Designing a minibinder against a bacterial macro domain-containing protein

The target is a bacterial macro domain-containing protein, with the sequence: MPVNPKCVIEIGIANAIHSAAGIEMREECSQYMDRRRAQYGKDYEEPNGQALLTAGYNLPAEHVIHTVGPIVYGKLTEDLKEDLRNCYKNVLKCCVEHGIRFVAFCCISTGEFHFPNDEAARIAVEEVRKFLEKHEENFDRILFNVFKDVDRALYQELV

The binder starts as: QRGDYEVEVNIGEDEDGKPVAEIIAYDENDNEIAYEYKEVSSEEMIKKASEEYKQQARDEFYDAMDQGEDAGKAWVKSKLRQ

Backbone model:
């Protein structure tokens, strides 16, 4: 079993900055956004739930899937929960479409995006489990990379 | 939800990354009407993240709101410290 995942998840497309991946990943994301803005207008932003595959460049993983997680400004609405569900669904669909069998997720929309940690963890685990009921044969391993103590404890109770 | 009020019971983190429990109440227009938080141990965090705890808290909040909005707000302010 390989030590490094084939794909990791990055939060953001238009403003994606990941120093470990290097400038080429930023250029790929910028070119993507330039094409979308040429198509839809200069003020276009990707909707919540969007997924974009890029190469991993200088990262150990071969690929990165960029997703747009919801930002919670007030009440945690059902629409915001559905947006987060769509992040997981669309990332997993992207993995299947590109033959990615080993993917690692970060914690989408927690922290500075203010999605409550327990609700985010519940959605993440639920969506992965639901997706695997129909697509288990497409994956060798799915990891949740949880770095904060709060997230680690929450995910350990759910998995 | 009973009537037009809602309450959330959430686990989040403070500025230092420590787990906190939060209770937030909203009126029918989604305006926040009460808020309380408490730093929690890992054991408290797991308990308060459970659907059982959250449902019990919602039921208690709605019972308090049946006595008036001031009672509901007082309940929010005190619940996490019981």
């Amino acid at each position: 079993m390989p030590v490094n995942p084939k794909c990791v998840i990055e939060i953001g497309i238009a403003n994606a900055i990941h120093s470990a991946a290097g400038i080429e990943m930023r250029e790929e994301c910028s070119q993507y956004m330039d094409r979308r803005r040429a198509q839809y207008g200069k003020d276009y932003e990707e909707p919540n739930g969007q997924a974009l595959l890029t190469a991993g460049y200088n990262l150990p993983a071969e690929h990165v899937i960029h997703t747009v997680g919801p930002i919670v400004y007030g009440k945690l609405t059902e629409d915001l929960k559905e947006d987060l569900r769509n992040c997981y669904k669309n990332v997993l669909k992207c993995c299947v479409e590109h033959g990615i069998r080993f993917v690692a997720f970060c914690c989408i929309s927690t922290g500075e995006f203010h999605f409550p940690n327990d609700e985010a963890a519940r959605i993440a685990v639920e969506e992965v489990r639901k997706f695997l009921e129909k697509h288990e044969e497409n994956f060798d391993r799915i990891l949740f990379n949880v770095f904060k103590d709060v997230d680690r404890a929450l995910y350990q109770e759910l998995v | 939800q009973r009537g037009d009020y809602e309450v959330e019971v959430n686990i989040g983190e403070d500025e230092d990354g420590k787990p906190v429990a939060e209770i937030i109440a909203y009126d029918e227009n989604d305006n926040e009407i009460a808020y309380e938080y408490k730093e929690v141990s890992s054991e408290e965090m797991i308990k308060k993240a459970s659907e059982e705890y959250k449902q019990q808290a919602r039921d208690e909040f709605y019972d308090a709101m049946d006595q008036g909005e001031d009672a509901g707000k007082a309940w929010v302010k005190s619940k996490l410290r019981q």

The structures and outcomes that follow all come from computation, and none has been measured in an experiment.

Evaluate Ile11Leu, Glu39Pro, Tyr62Asn and Ser78Asn together: better binder, worse binder, or equivalent?

Prediction: a far worse binder, with no reliable placement on the target. Of the four, only Ile11, in the binder's first strand, makes steady contact, pairing backbone to backbone with target Asn117 and also bonding to and resting on Asp118. Proline in the third strand could disrupt the fold, but no single change can be blamed.

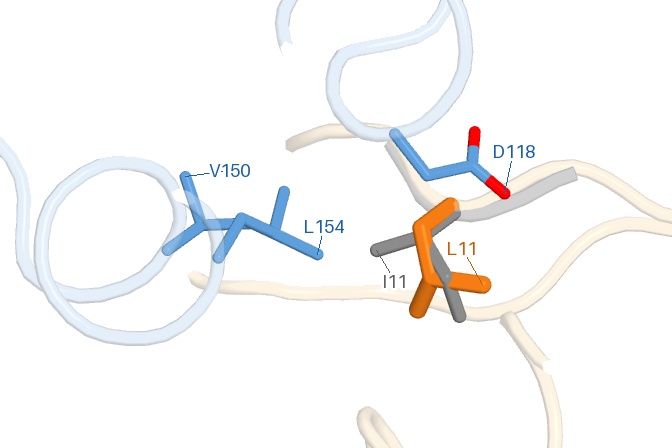
Ile11Leu near target Asp118, Val150 and Leu154, with the old side chain gray, the new one orange and target residues blue. The close-ups each come from a single predicted structure, whose polar contacts are dashed; the discussion ignores those that don't recur across predictions.

Is the Glu51Ser variant worth synthesizing if the goal is tighter binding?

Prediction: probably not; binding looks unchanged. Glu51, in the binder's second helix, only grazes target Arg122, as does serine, so the charge seems to contribute little. The starting design remains the baseline.

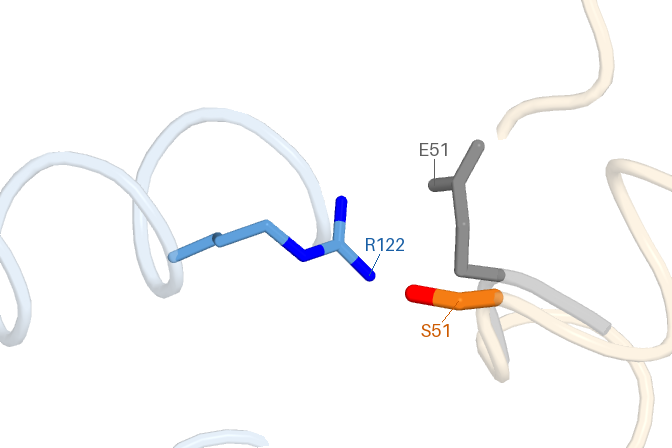
Glu51Ser beside target Arg122.

Does combining Glu8Met, Asn10Trp, Ile46Arg and Glu51Asp reduce binding?

Prediction: no, binding holds, and the baseline stays. In the first strand, Met8 lies against target Lys75 and Leu76 but lacks the glutamate's hydrogen bond to the Leu76 backbone. Trp10 reaches target Leu76 as well as Pro116, which asparagine already touches. In the helices, Arg46 and Asp51 form salt bridges with target Glu157 and Arg122, while position 46 loses target Leu154 and binder Met45 loses target Val150. Gains and losses may cancel.

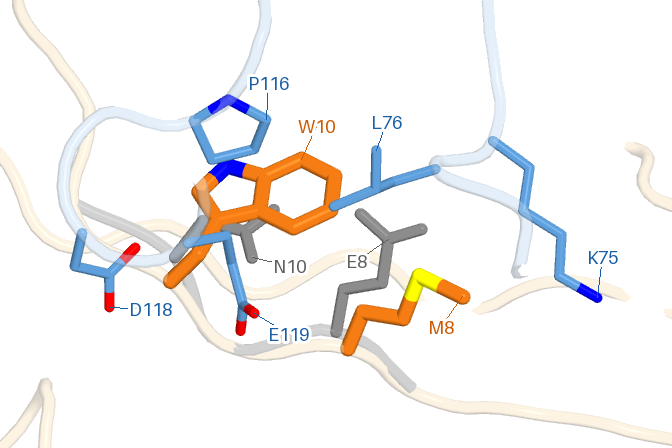
Asn10Trp and Glu8Met with target Lys75, Leu76, Pro116, Asp118 and Glu119.

Should we expect Ile46Ala to boost binding?

Prediction: no, expect a steep decline, with no dependable bound structure. Ile46, in the binder's first helix, rests on target Leu154 and Glu157. Alanine is probably too short to reach them. Since arginine is tolerated in the previous combination, reach may matter more than a purely hydrophobic side chain.

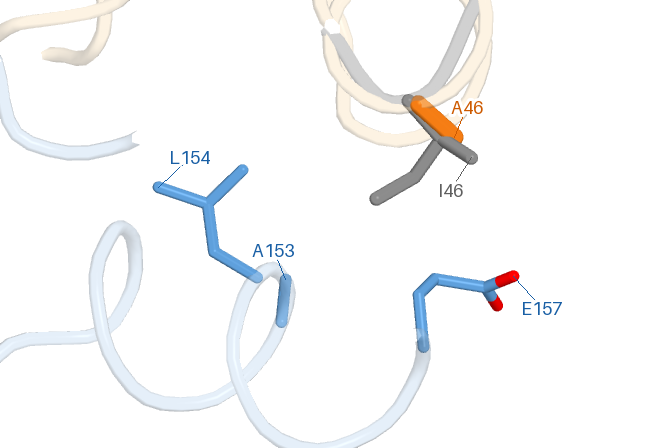
Ile46Ala overlaid on the baseline pose, near target Ala153, Leu154 and Glu157.

If we swap in Ala49Ile, does the binder hold onto the target any differently?

Prediction: yes, it loses hold badly and finds no convincing pose. Ala49, also in the first helix, sits against target Asp118, and its backbone hydrogen-bonds to target Arg122. So close an approach likely leaves no room for a branched side chain.

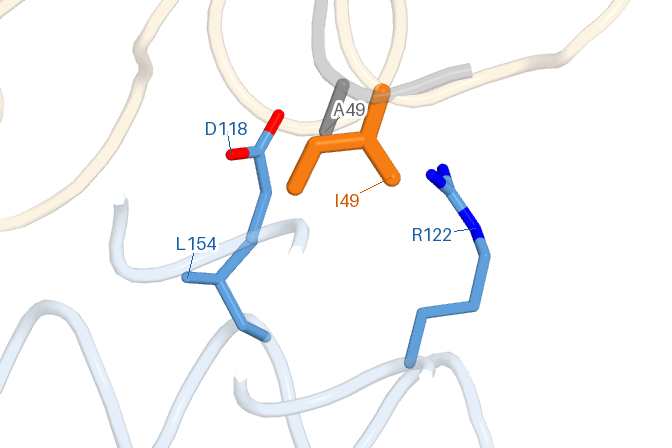
Ala49Ile overlaid on the baseline pose, near target Asp118, Arg122 and Leu154.

Would Met45Gly be a step backward for this binder?

Prediction: yes, binding worsens sharply, and the complex becomes uncertain. Met45 extends from the first helix over a hydrophobic patch of target Val150, Ala153 and Leu154. Glycine has no side chain to cover it and may also loosen the helix.

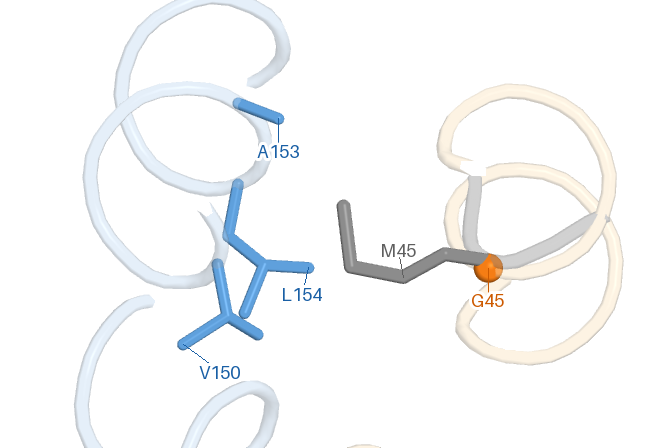
Met45Gly overlaid on the baseline pose, near target Val150, Ala153 and Leu154.

Evaluate Asn10Lys, Glu13Asn, Asp30Val and Ile46Gln together: better, worse, or equivalent?

Prediction: far worse, without a trustworthy pose. In the baseline, Glu13 in the first strand and Asp30 in a loop form salt bridges with target Lys148 and Lys75, respectively. Neutral replacements can make neither. Residues touching target Pro116, Leu154 and Glu157 change too, so the cause cannot be isolated.

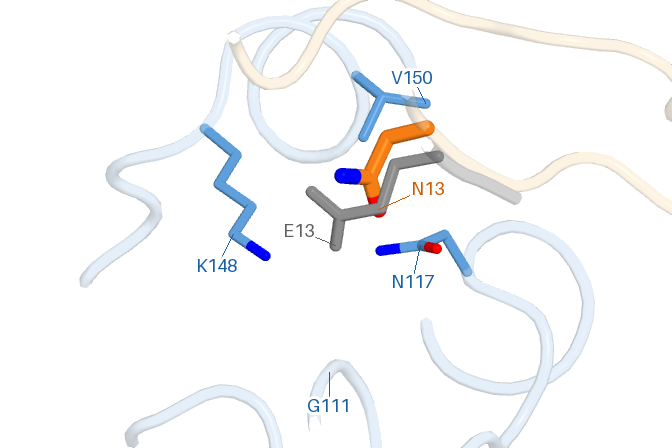
Glu13Asn with target Gly111, Asn117, Lys148 and Val150.

Is Tyr26Glu worth making for tighter binding?

Prediction: no, it probably binds much worse. Tyr26, in the binder's second strand, lies against target Lys75. Glutamate still touches that lysine but forms no salt bridge. Meanwhile binder Glu8 loses its hydrogen bond and packing with target Leu76, and binder Asp30 stops packing against Lys75. The aromatic ring may organize this whole corner.

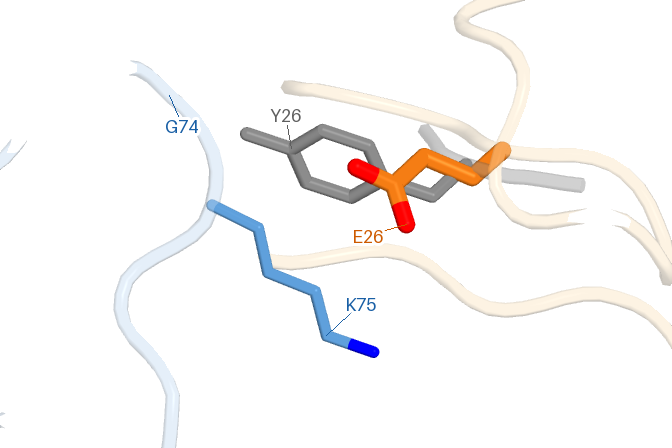
Tyr26Glu beside target Gly74 and Lys75.

Does the set Asn10Glu, Ile11Glu, Gly12Leu and Glu13Asp reduce binding?

Prediction: yes, drastically, leaving no credible bound arrangement. This stretch of the first strand runs past target Pro116, Asn117, Asp118 and Lys148. A glutamate at position 11 could repel Asp118, and leucine might crowd a spot where glycine just brushes target Asn117 and Val150. Either is plausible, but neither is tested alone.

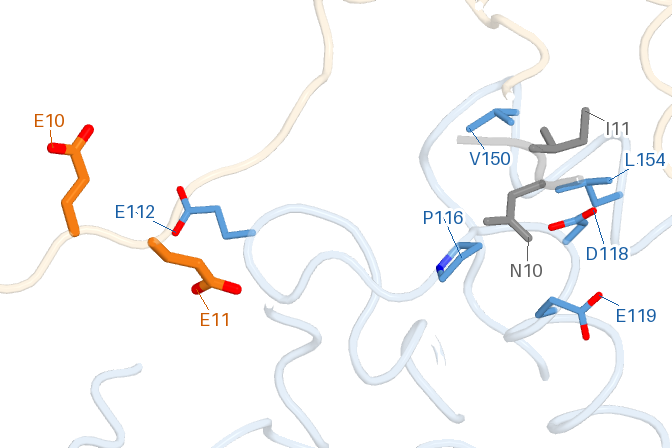
Ile11Glu and Asn10Glu overlaid on the baseline pose, near target Glu112, Pro116, Asp118 and Glu119.

Should we expect Glu8Gln to boost binding?

Prediction: yes, a boost is likely. Glutamine keeps the hydrogen bond to the backbone of target Leu76, though the packing against that residue drops away. The contacts do not explain the gain; perhaps a neutral amide is easier to strip of water than a carboxylate. Gln8 joins the baseline.

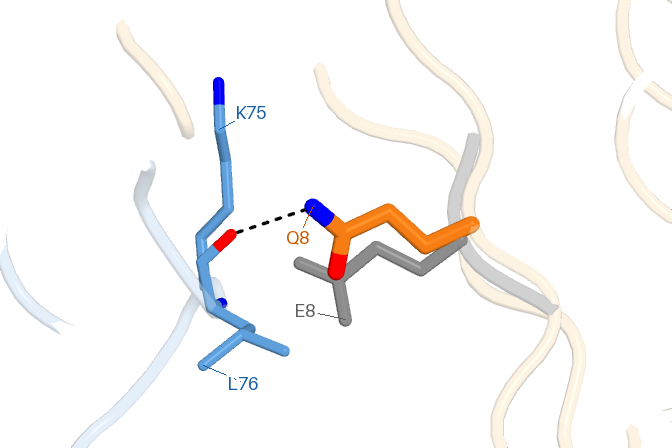
Glu8Gln beside target Lys75 and Leu76.

If we swap in Asn10Trp, Gly12Thr, Glu22Lys and Lys48Met, does the binder hold on any differently?

Prediction: yes, it holds on better, and all four enter the baseline. The broad ring of Trp10 spans target Leu76 and Pro116, and Thr12 also settles against Pro116. Binder Gln8 now packs against target Leu76, and binder Ile11 gains a backbone-to-backbone hydrogen bond with target Asp118. Met48, in the first helix, only skims that aspartate, and Lys22, in the second strand, makes no lasting contact. A snugger first strand is a likely explanation, but Trp10 also appears in an earlier combination with no net gain, so the credit stays with the group.

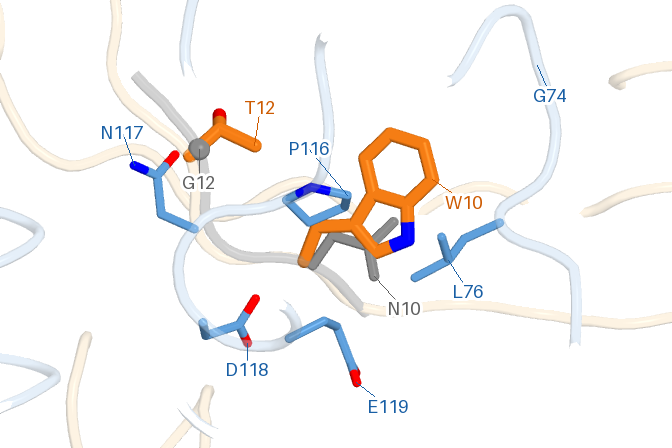
Asn10Trp and Gly12Thr with target Leu76, Pro116, Asn117 and Asp118.

Would Glu13Arg be a step backward?

Prediction: yes, binding worsens. Arginine touches target Lys148 and Val150, but the salt bridge with Lys148 gives way to two neighboring positive charges, and binder Thr12 slips off target Pro116. Repulsion probably outweighs the added contact, and Glu13 stays.

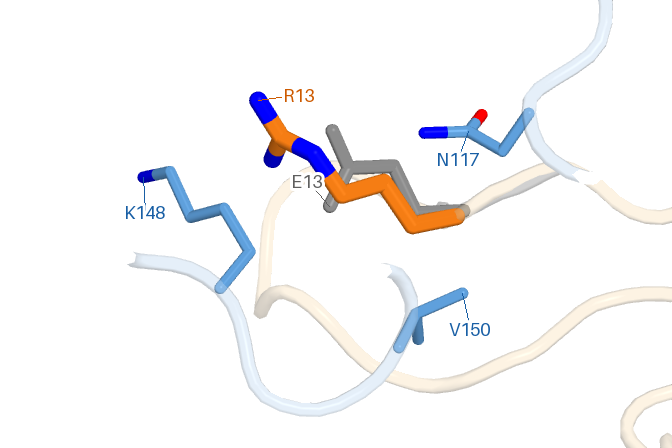
Glu13Arg with target Asn117, Lys148 and Val150.

Evaluate Trp10Gln, Ile11Met, Glu43Lys and Lys47Arg together: better, worse, or equivalent?

Prediction: equivalent, so the baseline stands. Gln10 keeps target Pro116 but loses Leu76. Met11 preserves the contacts with target Asn117 and Asp118, as suits hydrogen bonds made by the backbone. Binder Thr12 trades packing on target Pro116 for a hydrogen bond to Asn117, and binder Glu6 stops packing against target Lys75. Positions 43 and 47, in the first helix, make no steady contact before or after. Tryptophan appears dispensable in this company.

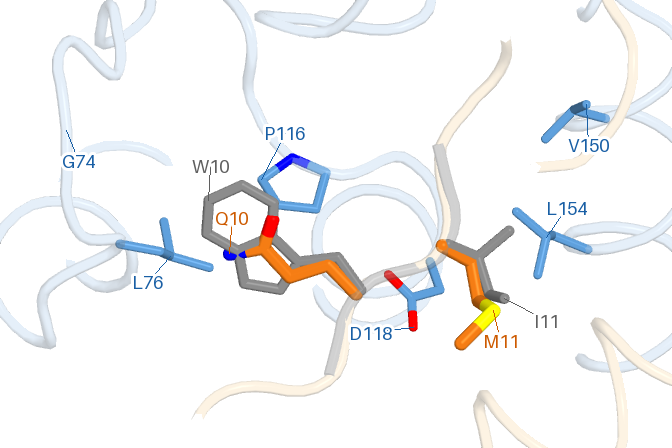
Ile11Met and Trp10Gln with target Leu76, Pro116, Asp118, Val150 and Leu154.

Is Asp30Gln worth synthesizing for tighter binding?

Prediction: probably not; binding looks the same, and Asp30 is kept. Glutamine still rests against target Lys75 but gives up the salt bridge. That bridge may be expendable because binder Glu6 also pairs with this lysine.

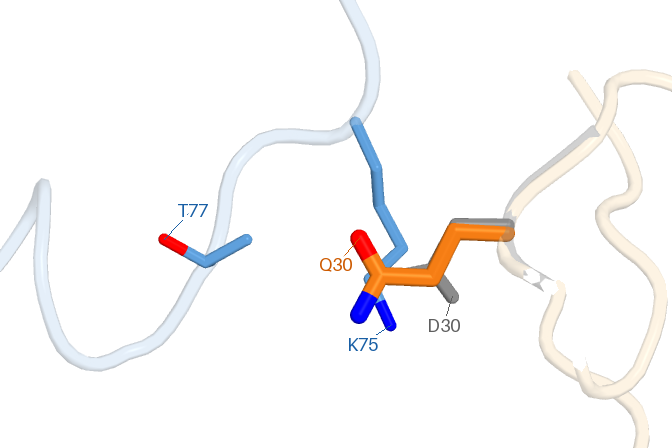
Asp30Gln beside target Lys75 and Thr77.

Does combining Gln8Tyr, Trp10Asn, Lys18Gln and Met45Phe reduce binding?

Prediction: yes, severely. Phe45 covers target Val150, Ala153 and Leu154, where the baseline's methionine now touches only Leu154, and binder Ile46 picks up Ala153. However, Tyr8 shifts to target Lys75, giving up the hydrogen bond and packing with Leu76. Asn10 keeps target Pro116 but also loses Leu76, binder Thr12 leaves Pro116, and Gln18 in the second strand loses a faint touch on target Val150. The first strand's losses may outweigh the helix's gains, though the changes cannot be separated.

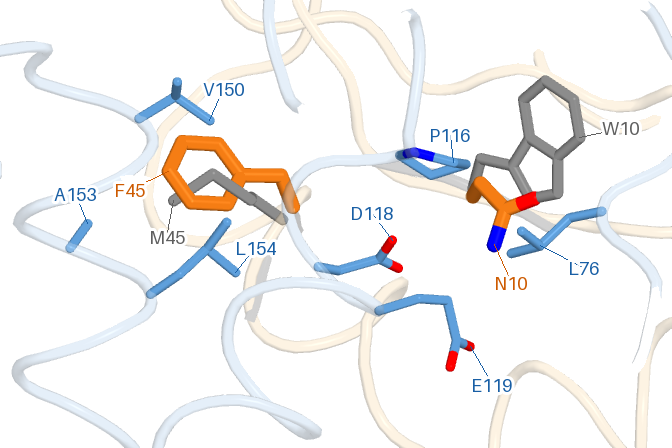
Met45Phe and Trp10Asn with target Leu76, Pro116, Val150, Ala153 and Leu154.

The best design is therefore the baseline from the eleventh round, carrying Glu8Gln, Asn10Trp, Gly12Thr, Glu22Lys and Lys48Met. It is predicted to bind far better than the start, with a confidently modelled interface.

Its sequence is: QRGDYEVQVWITEDEDGKPVAKIIAYDENDNEIAYEYKEVSSEEMIKMASEEYKQQARDEFYDAMDQGEDAGKAWVKSKLRQ

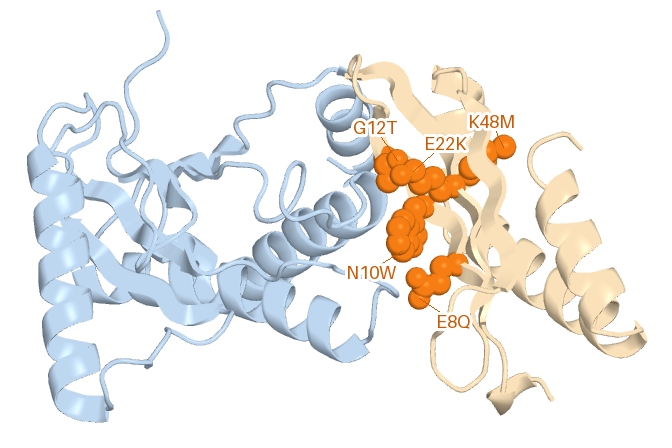
The whole final complex, with the target pale blue, the binder pale orange and side chains that differ from the start as orange spheres.

What does this target want from a binder? The predictions favor a first strand whose backbone pairs with target Asn117 and Asp118 at position 11, where isoleucine or methionine can serve. They favor neutral glutamine at position 8, bonding to the backbone of target Leu76, and a negative charge at 13, facing target Lys148. Trp10 and Thr12 against target Pro116 belong to a favorable combination, though neither is shown to be essential. Beside target Lys75, the aromatic Tyr26 appears to matter more than the charge on Asp30.

In the first helix, the predictions favor a hydrophobic side chain such as methionine at 45, against target Leu154, enough reach at 46 to meet target Glu157, and a small residue at 49, next to target Asp118 and Arg122. Binder Lys54 adds salt bridges with target Asp118 and Glu119, but its importance is untested. The changes to avoid are stripping down positions 45 or 46, adding bulk at 49, trading the ring at 26 for an acid, and placing a positive charge at 13.